# Side-chain changes in a nanobody designed against a cyanobacterial TPR protein

The target is a tetratricopeptide TPR_2 repeat protein from Cyanobacteriota, possibly a single domain of it.

Target sequence: MDLNPANVRAWINQGVTFREMGLYDLAVENFDIAGIIGNSLHERIYAERGRAYHLRGDWNCAVADYQNALELLALQPNLINYQQKVQSWLDELLDPSKNFLD

Starting nanobody (VHH), numbered sequentially along the chain: QVQLVESGGGLVQAGDSLRLSCAASGRTFSIIALGWFRQAPGKERERVASITTSGGLTDYADSVKGRFTISRDNAKRTLYLQMNTLKPEDTAVYYCAAADRSFKPYWGQGTQVTVSS

Predicted complex (target, then binder):
């Protein structure tokens, strides 16, 4: 086992903090580190990085990340609430009537 | 396709320093991170150090913190690993790795580092 899930979670949590601060470049970099240091939590990494791409205006990268996250989440029924959240983010991105004034 | 070629390995004594290089070529624009891994005989490959291509954010395995430094030169498309205060347990084949946005790894051929006591 070459993973340490606590380290992966730490990088994800820091990335989310930067994203909530509007620092999308830093957020993406933290998610990238999380993704390369281990094989765990890739569904969360894709979802959270996709959100950072989405908010930064990188629509193609965001769609790709959300789709990858949802594919992995479909295999984890215990995460249905998170799956629904990620689906709502993708719906927001794909529906022009929901992409208005921020 | 990304191609990675390591160099700089060799036989050194405990306490010595060594600098590994990795030349990257091919479709490198899609790469979001680079790293060094190592594999000793009979052991699993382990991550040593990682660096992001855009902002240079780094992460190190605990076993090498303070002794090893990852860096890169974007103009030369080259990744480096400076290894100081080498120990016999650092003996391994060292691999350069690159990852795209799907975290799919691309690997080099490896370079042997042997540290004698």
């Amino acid at each position: 086992m070459d993973l340490n899930p606590a380290n992966v979670r730490a990088w994800i949590n820091q990335g989310v903090t930067f994203r909530e601060m509007g620092l999308y470049d830093l957020a993406v970099e933290n998610f990238d580190i999380a993704g390369i240091i281990g094989n765990s939590l890739h569904e969360r990494i894709y979802a959270e990085r996709g959100r950072a791409y989405h908010l930064r205006g990188d629509w193609n990268c965001a769609v790709a990340d959300y789709q990858n996250a949802l594919e992995l989440l479909a295999l984890q029924p215990n995460l249905i609430n998170y799956q629904q959240k990620v689906q709502s983010w993708l719906d927001e991105l794909l529906d022009p009537s929901k992409n208005f004034l921020d | 396709q990304v191609q990675l070629v390591e160099s700089g390995g060799g036989l050194v004594q405990a306490g010595d320093s060594l600098r590994l290089s990795c030349a990257a070529s091919g479709r490198t624009f899609s790469i979001i991170a680079l790293g060094w891994f190592r594999q000793a005989p009979g052991k699993e490959r382990e991550r040593v150090a990682s660096i992001t291509t855009s902002g240079g954010l780094t992460d190190y395995a605990d076993s090498v913190k303070g002794r090893f430094t990852i860096s890169r030169d974007n103009a030369k498309r080259t990744l480096y690993l400076q290894m100081n205060t080498l120990k016999p347990e650092d003996t391994a084949v060292y691999y350069c790795a690159a990852a795209d946005r799907s975290f799919k790894p691309y690997w080099g051929q490896g370079t042997q580092v042997t540290v004698s006591s």

All structures and effects on binding described here are computed, and none has been tested by experiment.

(1) Once T58F is introduced, the binder is predicted to become a much weaker binder. T58, in CDR2, only grazes the target's W11, and with phenylalanine there the complex cannot be modeled reliably. So marginal a contact does not explain the loss; threonine may instead help to shape CDR2.

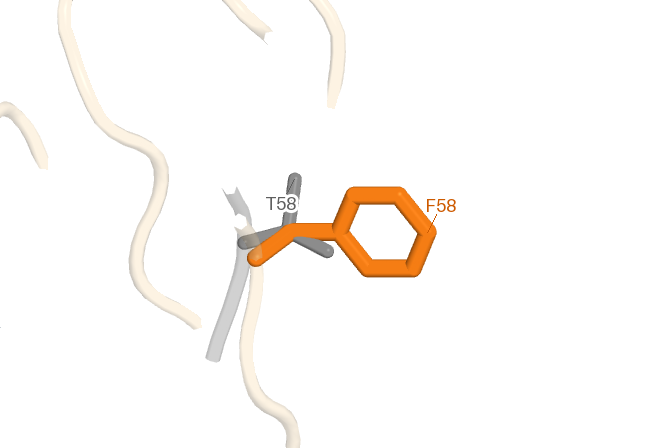
The T58F change, with no target residue near enough to draw; in the close-ups, old side chains are gray, new ones orange and target residues blue. These views use one predicted model apiece and draw its polar contacts as dashes; the text goes by what most predictions agree on, which may be fewer bonds.

(2) S54R, R101W and F103D together render the binder less potent in predicted binding. In the parent, S54 of CDR2 hydrogen-bonds to the target's E29. In CDR3, R101 hydrogen-bonds to target R49 and Y53, while F103 nestles among target D32, G35, I36, H42, I45, Y46 and R49. The variant docks differently: R54 forms a hydrogen bond with target N68 and a salt bridge with E71, W101 lies against target L70 and E71, and D103 has no lasting partner. The new contacts apparently do not repay the old.

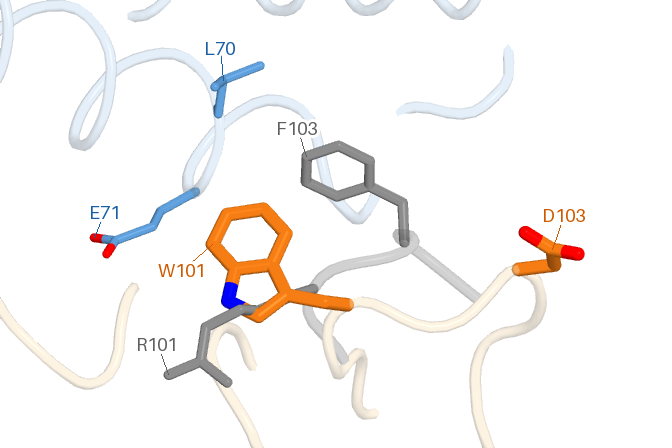
F103D and R101W near target L70 and E71, with the old binder superposed on the new pose.

(3) Predicted binding after I32L, S54Y and D59W is sharply reduced. The parent's I32, in CDR1, rests against target D32, its S54 bonds to E29, and its D59, in CDR2, bonds to W11 and touches I33. The variant has no trustworthy placement. The two large rings may crowd the interface, but the three changes cannot be separated.

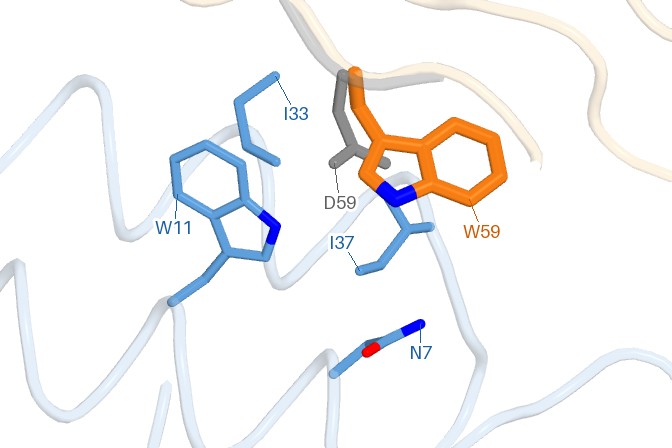
D59W near target W11, I33 and I37, with the variant superposed on the parent's pose.

(4) With R101L and F103L, the binder is expected to bind far less tightly, and its position on the target becomes uncertain. Leucine cannot make R101's side-chain hydrogen bond to target Y53, nor offer F103's broad, flat surface to the helical pocket around target H42 and Y46. Hydrophobic character alone seems insufficient for this pair of positions.

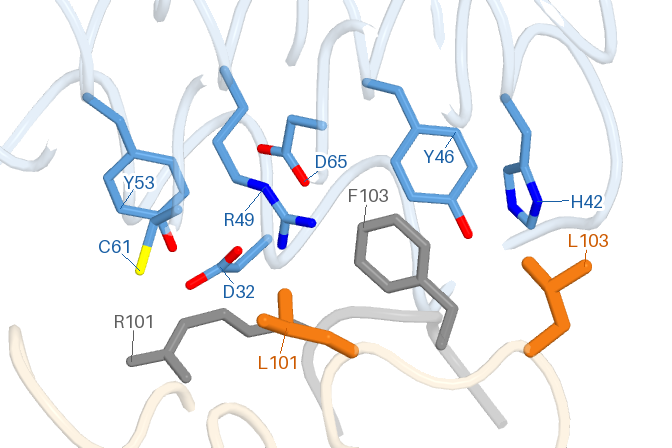
F103L and R101L near target H42, Y46, R49 and Y53, with the variant superposed on the parent's pose.

(5) Once F29D and A33S enter CDR1, predicted binding weakens, and no dependable complex emerges. The binder's F29 has no steady contact with the target, but a phenylalanine here commonly supports the loop from within, a role ill suited to aspartate. A33 touches target I36, a nonpolar partner with nothing to offer a serine hydroxyl. Either change could be responsible.

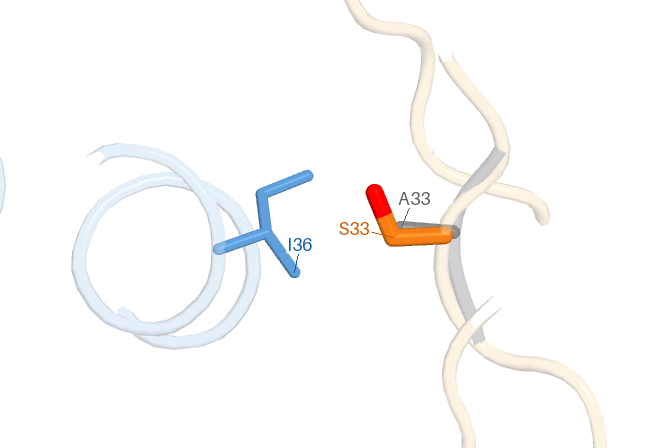
A33S beside target I36, with the variant superposed on the parent's pose.

(6) F103Y renders the binder much less potent in the prediction, leaving its placement unresolved. This variant isolates position 103 and adds only a hydroxyl group. The parent's ring is enclosed by target residues including G35, I36, H42 and I45, so the pocket probably lacks either the room or a polar partner for that addition.

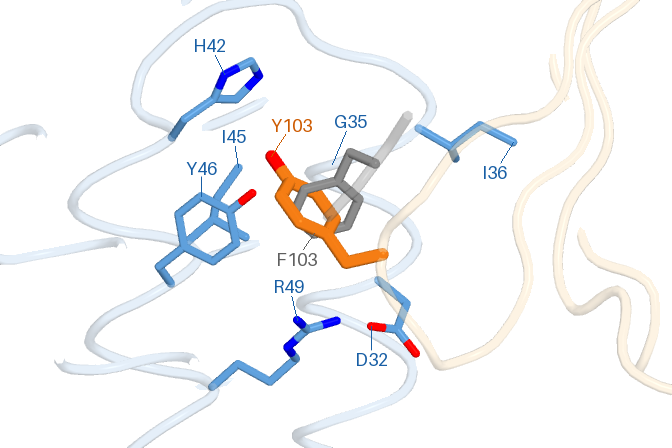
F103Y among target D32, G35, I36, H42, I45, Y46 and R49.

(7) Modeled binding after G55P is greatly reduced, with no reliable docking. G55, in CDR2, hydrogen-bonds through its backbone to target E29. Proline has no amide hydrogen to donate and restricts the backbone, so it plausibly breaks this bond or distorts the turn.

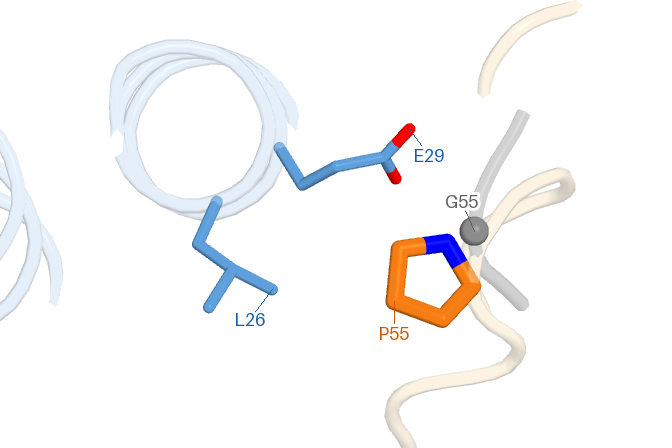
G55P beside target L26 and E29.

(8) With A33L, S54A and R101K, the binder is expected to bind far less tightly. Leucine adds bulk where A33 already meets target I36, alanine removes the hydroxyl that bonds to target E29, and lysine keeps R101's charge without the guanidinium group that reaches target Y53. No credible complex is available to show which matters most.

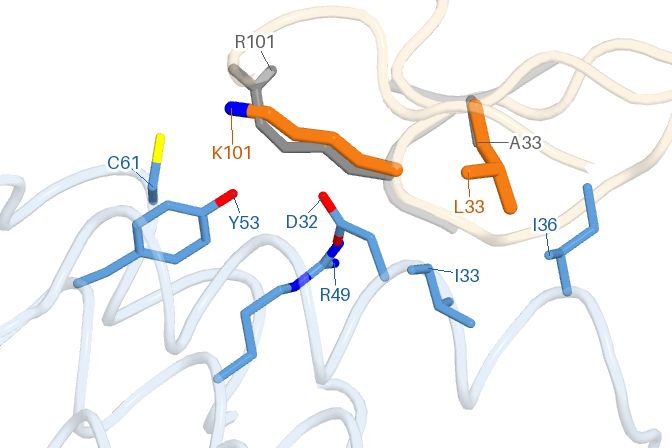
R101K and A33L near target I36, R49, Y53 and C61.

(9) Once I32V, A33Q and F103Y are introduced, the binder becomes a much weaker predicted binder with no settled position. Valine shortens the side chain facing target D32, and glutamine sets a longer, polar one against target I36. F103Y is very damaging alone, so this variant shows only that the CDR1 changes do not rescue it.

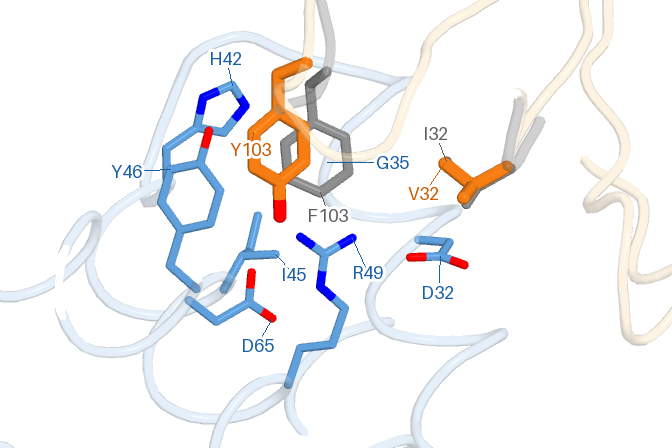
F103Y and I32V near target D32, H42, Y46 and R49, with the variant superposed on the parent's pose.

(10) S50Q and P105K render the binder much more potent in predicted binding, and this variant becomes the parent. Q50, in CDR2, lies against target I36 as serine did. In CDR3, K105 brushes I36, whereas proline had no steady contact. Meanwhile the binder's D59 loses touch with target I33, and F103 with R49. These contacts hardly explain the gain. Removing proline may let CDR3 settle more favorably, or lysine may suit the acidic target, but neither change is tested alone.

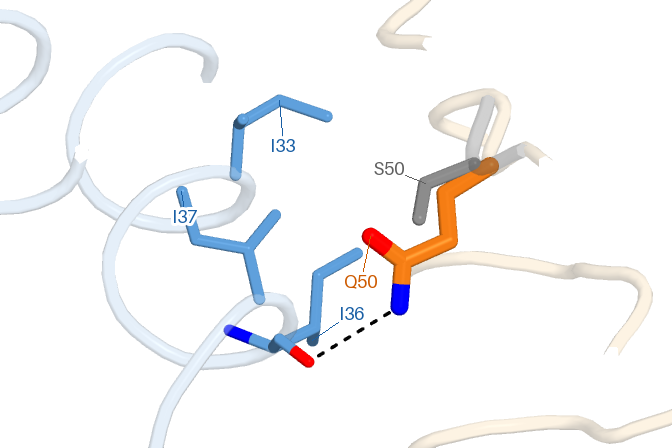
S50Q near target I33, I36 and I37.

(11) Predicted binding after T52M, L57F and F103N is severely reduced, and the docking is unreliable. In the parent's CDR2, T52 hydrogen-bonds to target E29 and touches I33, while L57 spans target W11, E29, N30 and I33. Methionine lacks the hydroxyl, phenylalanine needs more room than leucine, and asparagine leaves a small polar group in place of the CDR3 ring. Each is a plausible contributor.

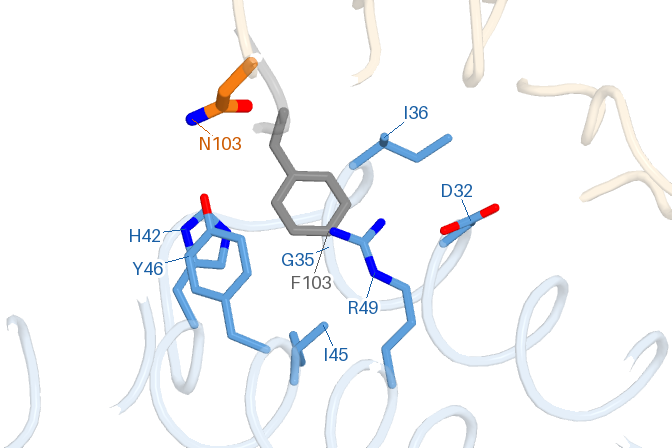
F103N near target I36, H42, I45 and Y46, with the variant superposed on the parent's pose.

(12) With T52A and S102G, the binder is expected to bind much less tightly. A52 still touches target E29 and I33 but loses the hydrogen bond to E29. G102, in CDR3, keeps serine's backbone bond to target Y46. The binder's L57 slips off target I33, F103 trades I36 for R49, and K105 moves closer to I36. The missing hydroxyl at 52 is a likely cost, although glycine may also loosen the loop that presents F103.

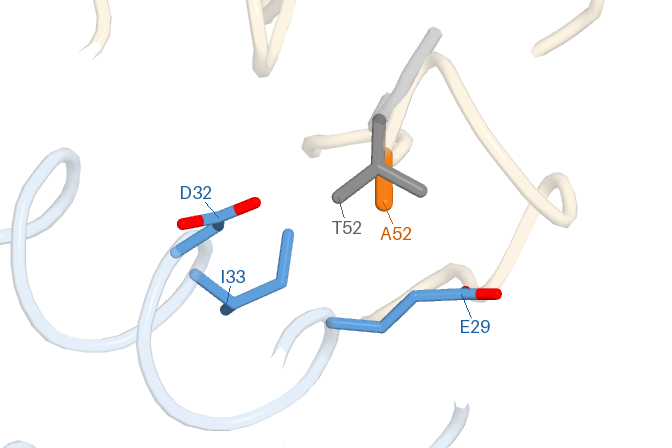
T52A beside target E29, D32 and I33.

(13) Once F103I is introduced, the binder is predicted to become far weaker, and cannot be placed with confidence. Isoleucine is nonpolar but branches near the backbone, and probably cannot fill the space between target I36, H42, I45 and Y46 as a flat ring does. Together with F103Y, this suggests a pocket selective for shape.

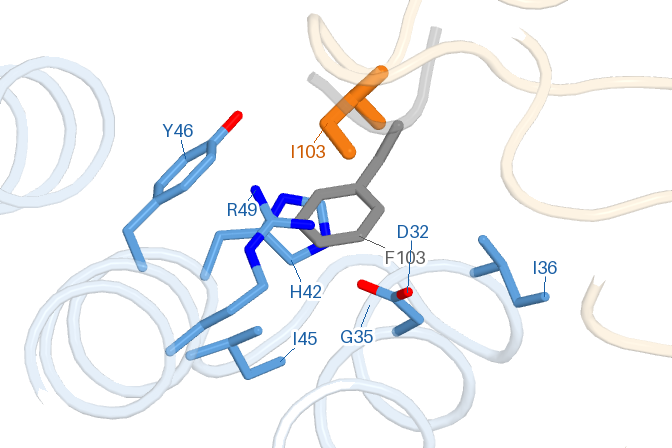
F103I near target I36, H42, I45 and Y46, with the variant superposed on the parent's pose.

(14) T58G renders the binder less potent in the prediction. The faint contact with target W11 disappears, and the neighboring L57 loses target N30. Since both a larger and a smaller residue fare worse at 58, the β-branched threonine may serve mainly to steady the strand that positions its neighbors.

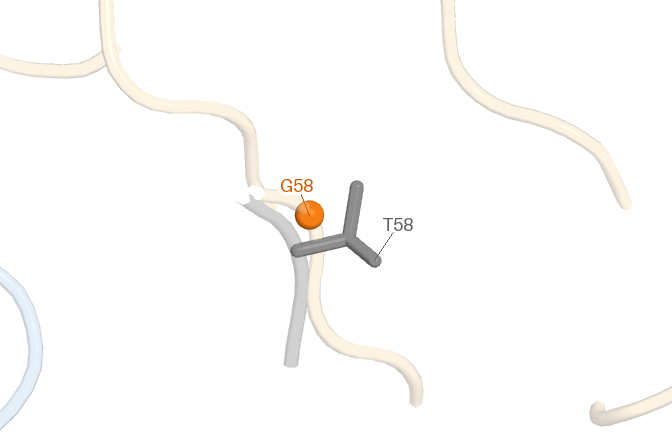
The T58G change, with no target residue near enough to draw.

(15) Computed binding after I32N, A33M and F103S is strongly reduced, with no convincing placement. The parent's I32 now touches target I36 as well as D32, and A33 also meets I36. The variant makes the first polar, enlarges the second and removes the ring at 103. That removal could suffice, given the single changes there, but is not isolated.

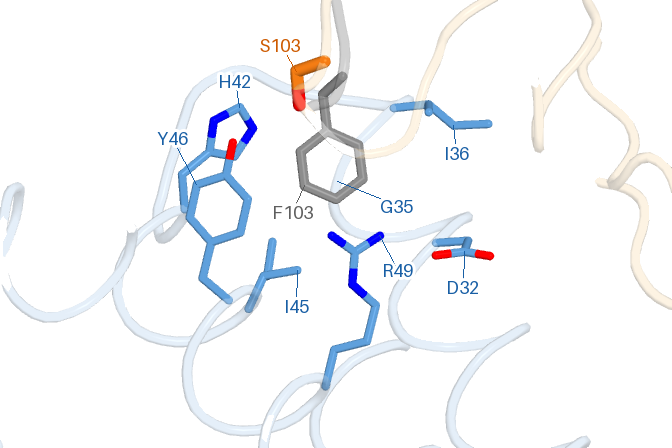
F103S near target I36, H42, I45 and Y46, with the variant superposed on the parent's pose.

(16) With G55Y, the binder is expected to bind more tightly, and the change is carried forward. Y55 retains the backbone hydrogen bond to target E29 and lays its ring against target D25, L26 and E29. Nearby, the binder's S54 switches from a side-chain to a backbone bond with E29, L57 exchanges target I33 for L26, and D59 regains a bond to target W11. Unlike proline, tyrosine preserves the backbone amide, and it probably gains by covering helix surface that glycine leaves bare.

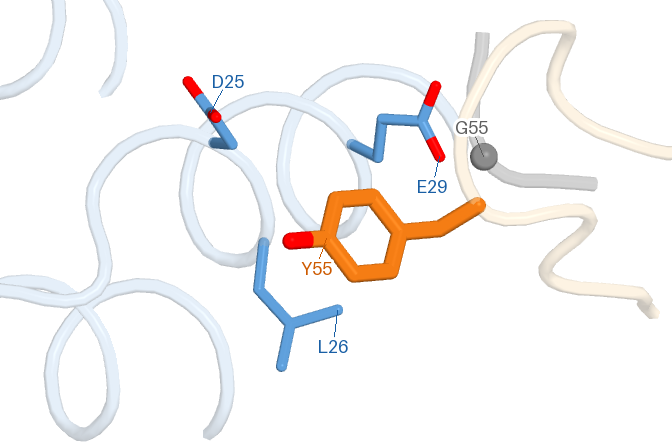
G55Y beside target D25, L26 and E29.

(17) Once I32V, T52S and L57K are introduced, predicted binding becomes much weaker. V32 keeps target D32 but loses I36, while S52 preserves threonine's contacts, including the hydrogen bond to target E29. K57 gives up target L26 and N30, reaching W11 and bonding to E29 through its backbone. The binder shifts, gaining some contacts but losing the S54 bond to target E29, D59's contact with I37 and R101's with Y53. Keeping the hydroxyl at 52 is not enough here, and the nonpolar bulk lost at these positions may matter.

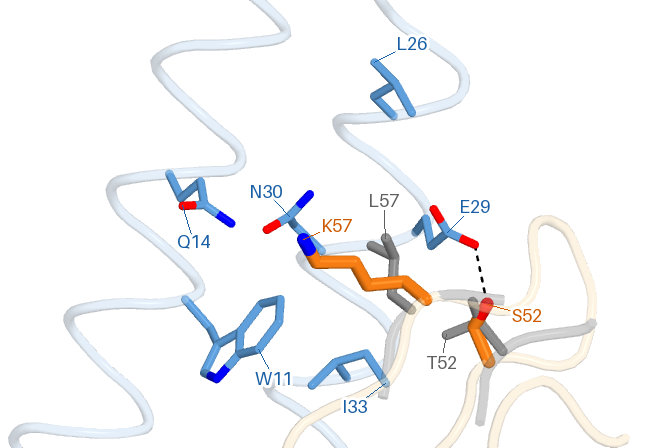
L57K and T52S near target W11, L26, E29, N30 and I33.

(18) I32R and T58S render the binder far less potent in predicted binding. R32 touches target D32 without forming a salt bridge, and loses I36. S58 no longer reaches target W11, and the binder's R101 withdraws from target Y53 and C61. An opposite charge beside an aspartate thus guarantees no benefit, although the loss of T58, unfavorable in both single changes, may share the blame.

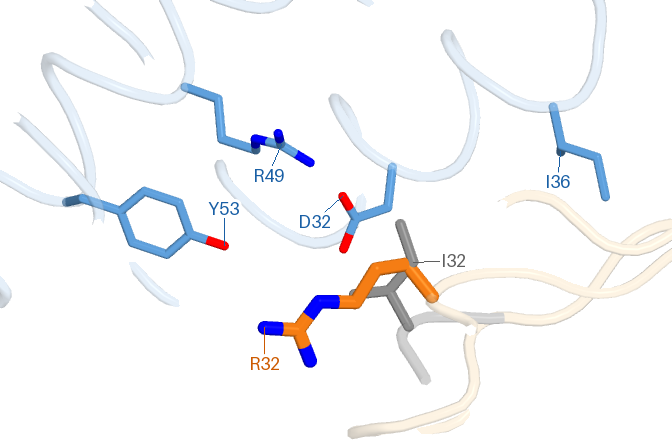
I32R near target D32, I36, R49 and Y53.

(19) Predicted binding after Q50S, D59Y and A99S is improved, and all three changes are kept. Y59 gives up aspartate's contacts with target W11 and I33, including the hydrogen bond, and lies against target D2 and I37. S50 and CDR3's S99 only graze target I36, which glutamine and alanine contacted more fully. The framework residue R47 now touches I36 and hydrogen-bonds to its backbone, while the binder's I32 loses I36 and R101 loses target Y53. Tyrosine may suit I37 better than a carboxylate does, and the smaller residue at 50 may make room for R47, but neither effect is isolated.

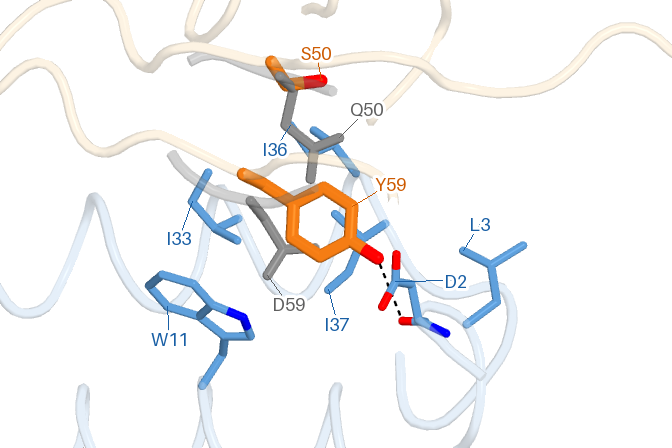
D59Y and Q50S near target D2, W11, I33, I36 and I37.

This last variant is the best overall, with a confidently modeled interface and much stronger predicted binding than the starting design. It carries G55Y, D59Y, A99S and P105K, position 50 having returned to serine.

Final sequence: QVQLVESGGGLVQAGDSLRLSCAASGRTFSIIALGWFRQAPGKERERVASITTSYGLTYYADSVKGRFTISRDNAKRTLYLQMNTLKPEDTAVYYCAASDRSFKKYWGQGTQVTVSS

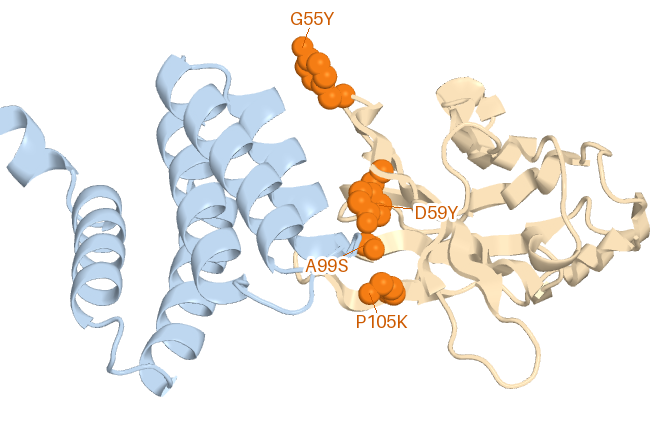
The final complex, with the target pale blue, the binder pale orange and side chains that differ from the start shown as orange spheres.

The predictions favor a binder that grips the target helix running from L26 to I37 and anchors CDR3 beside it. The clearest preference is for phenylalanine at binder position 103, in the pocket formed by target D32, G35, I36, H42, I45 and Y46, with the backbones of binder R101 and S102 bonding to target R49 and Y46. Target E29 is served by the hydroxyl of binder T52 and the backbone at 54 and 55, while an aromatic ring at 55 and leucine at 57 cover target L26. Around target D32, I36 and I37, the favored design has isoleucine at 32, alanine at 33, arginine at 47 and tyrosine at 59, although the evidence for these, as for lysine at 105, comes from contacts or combined changes. The predictions argue against replacing F103, even with tyrosine or isoleucine, against proline at 55, and against disturbing T58, however little it touches the target.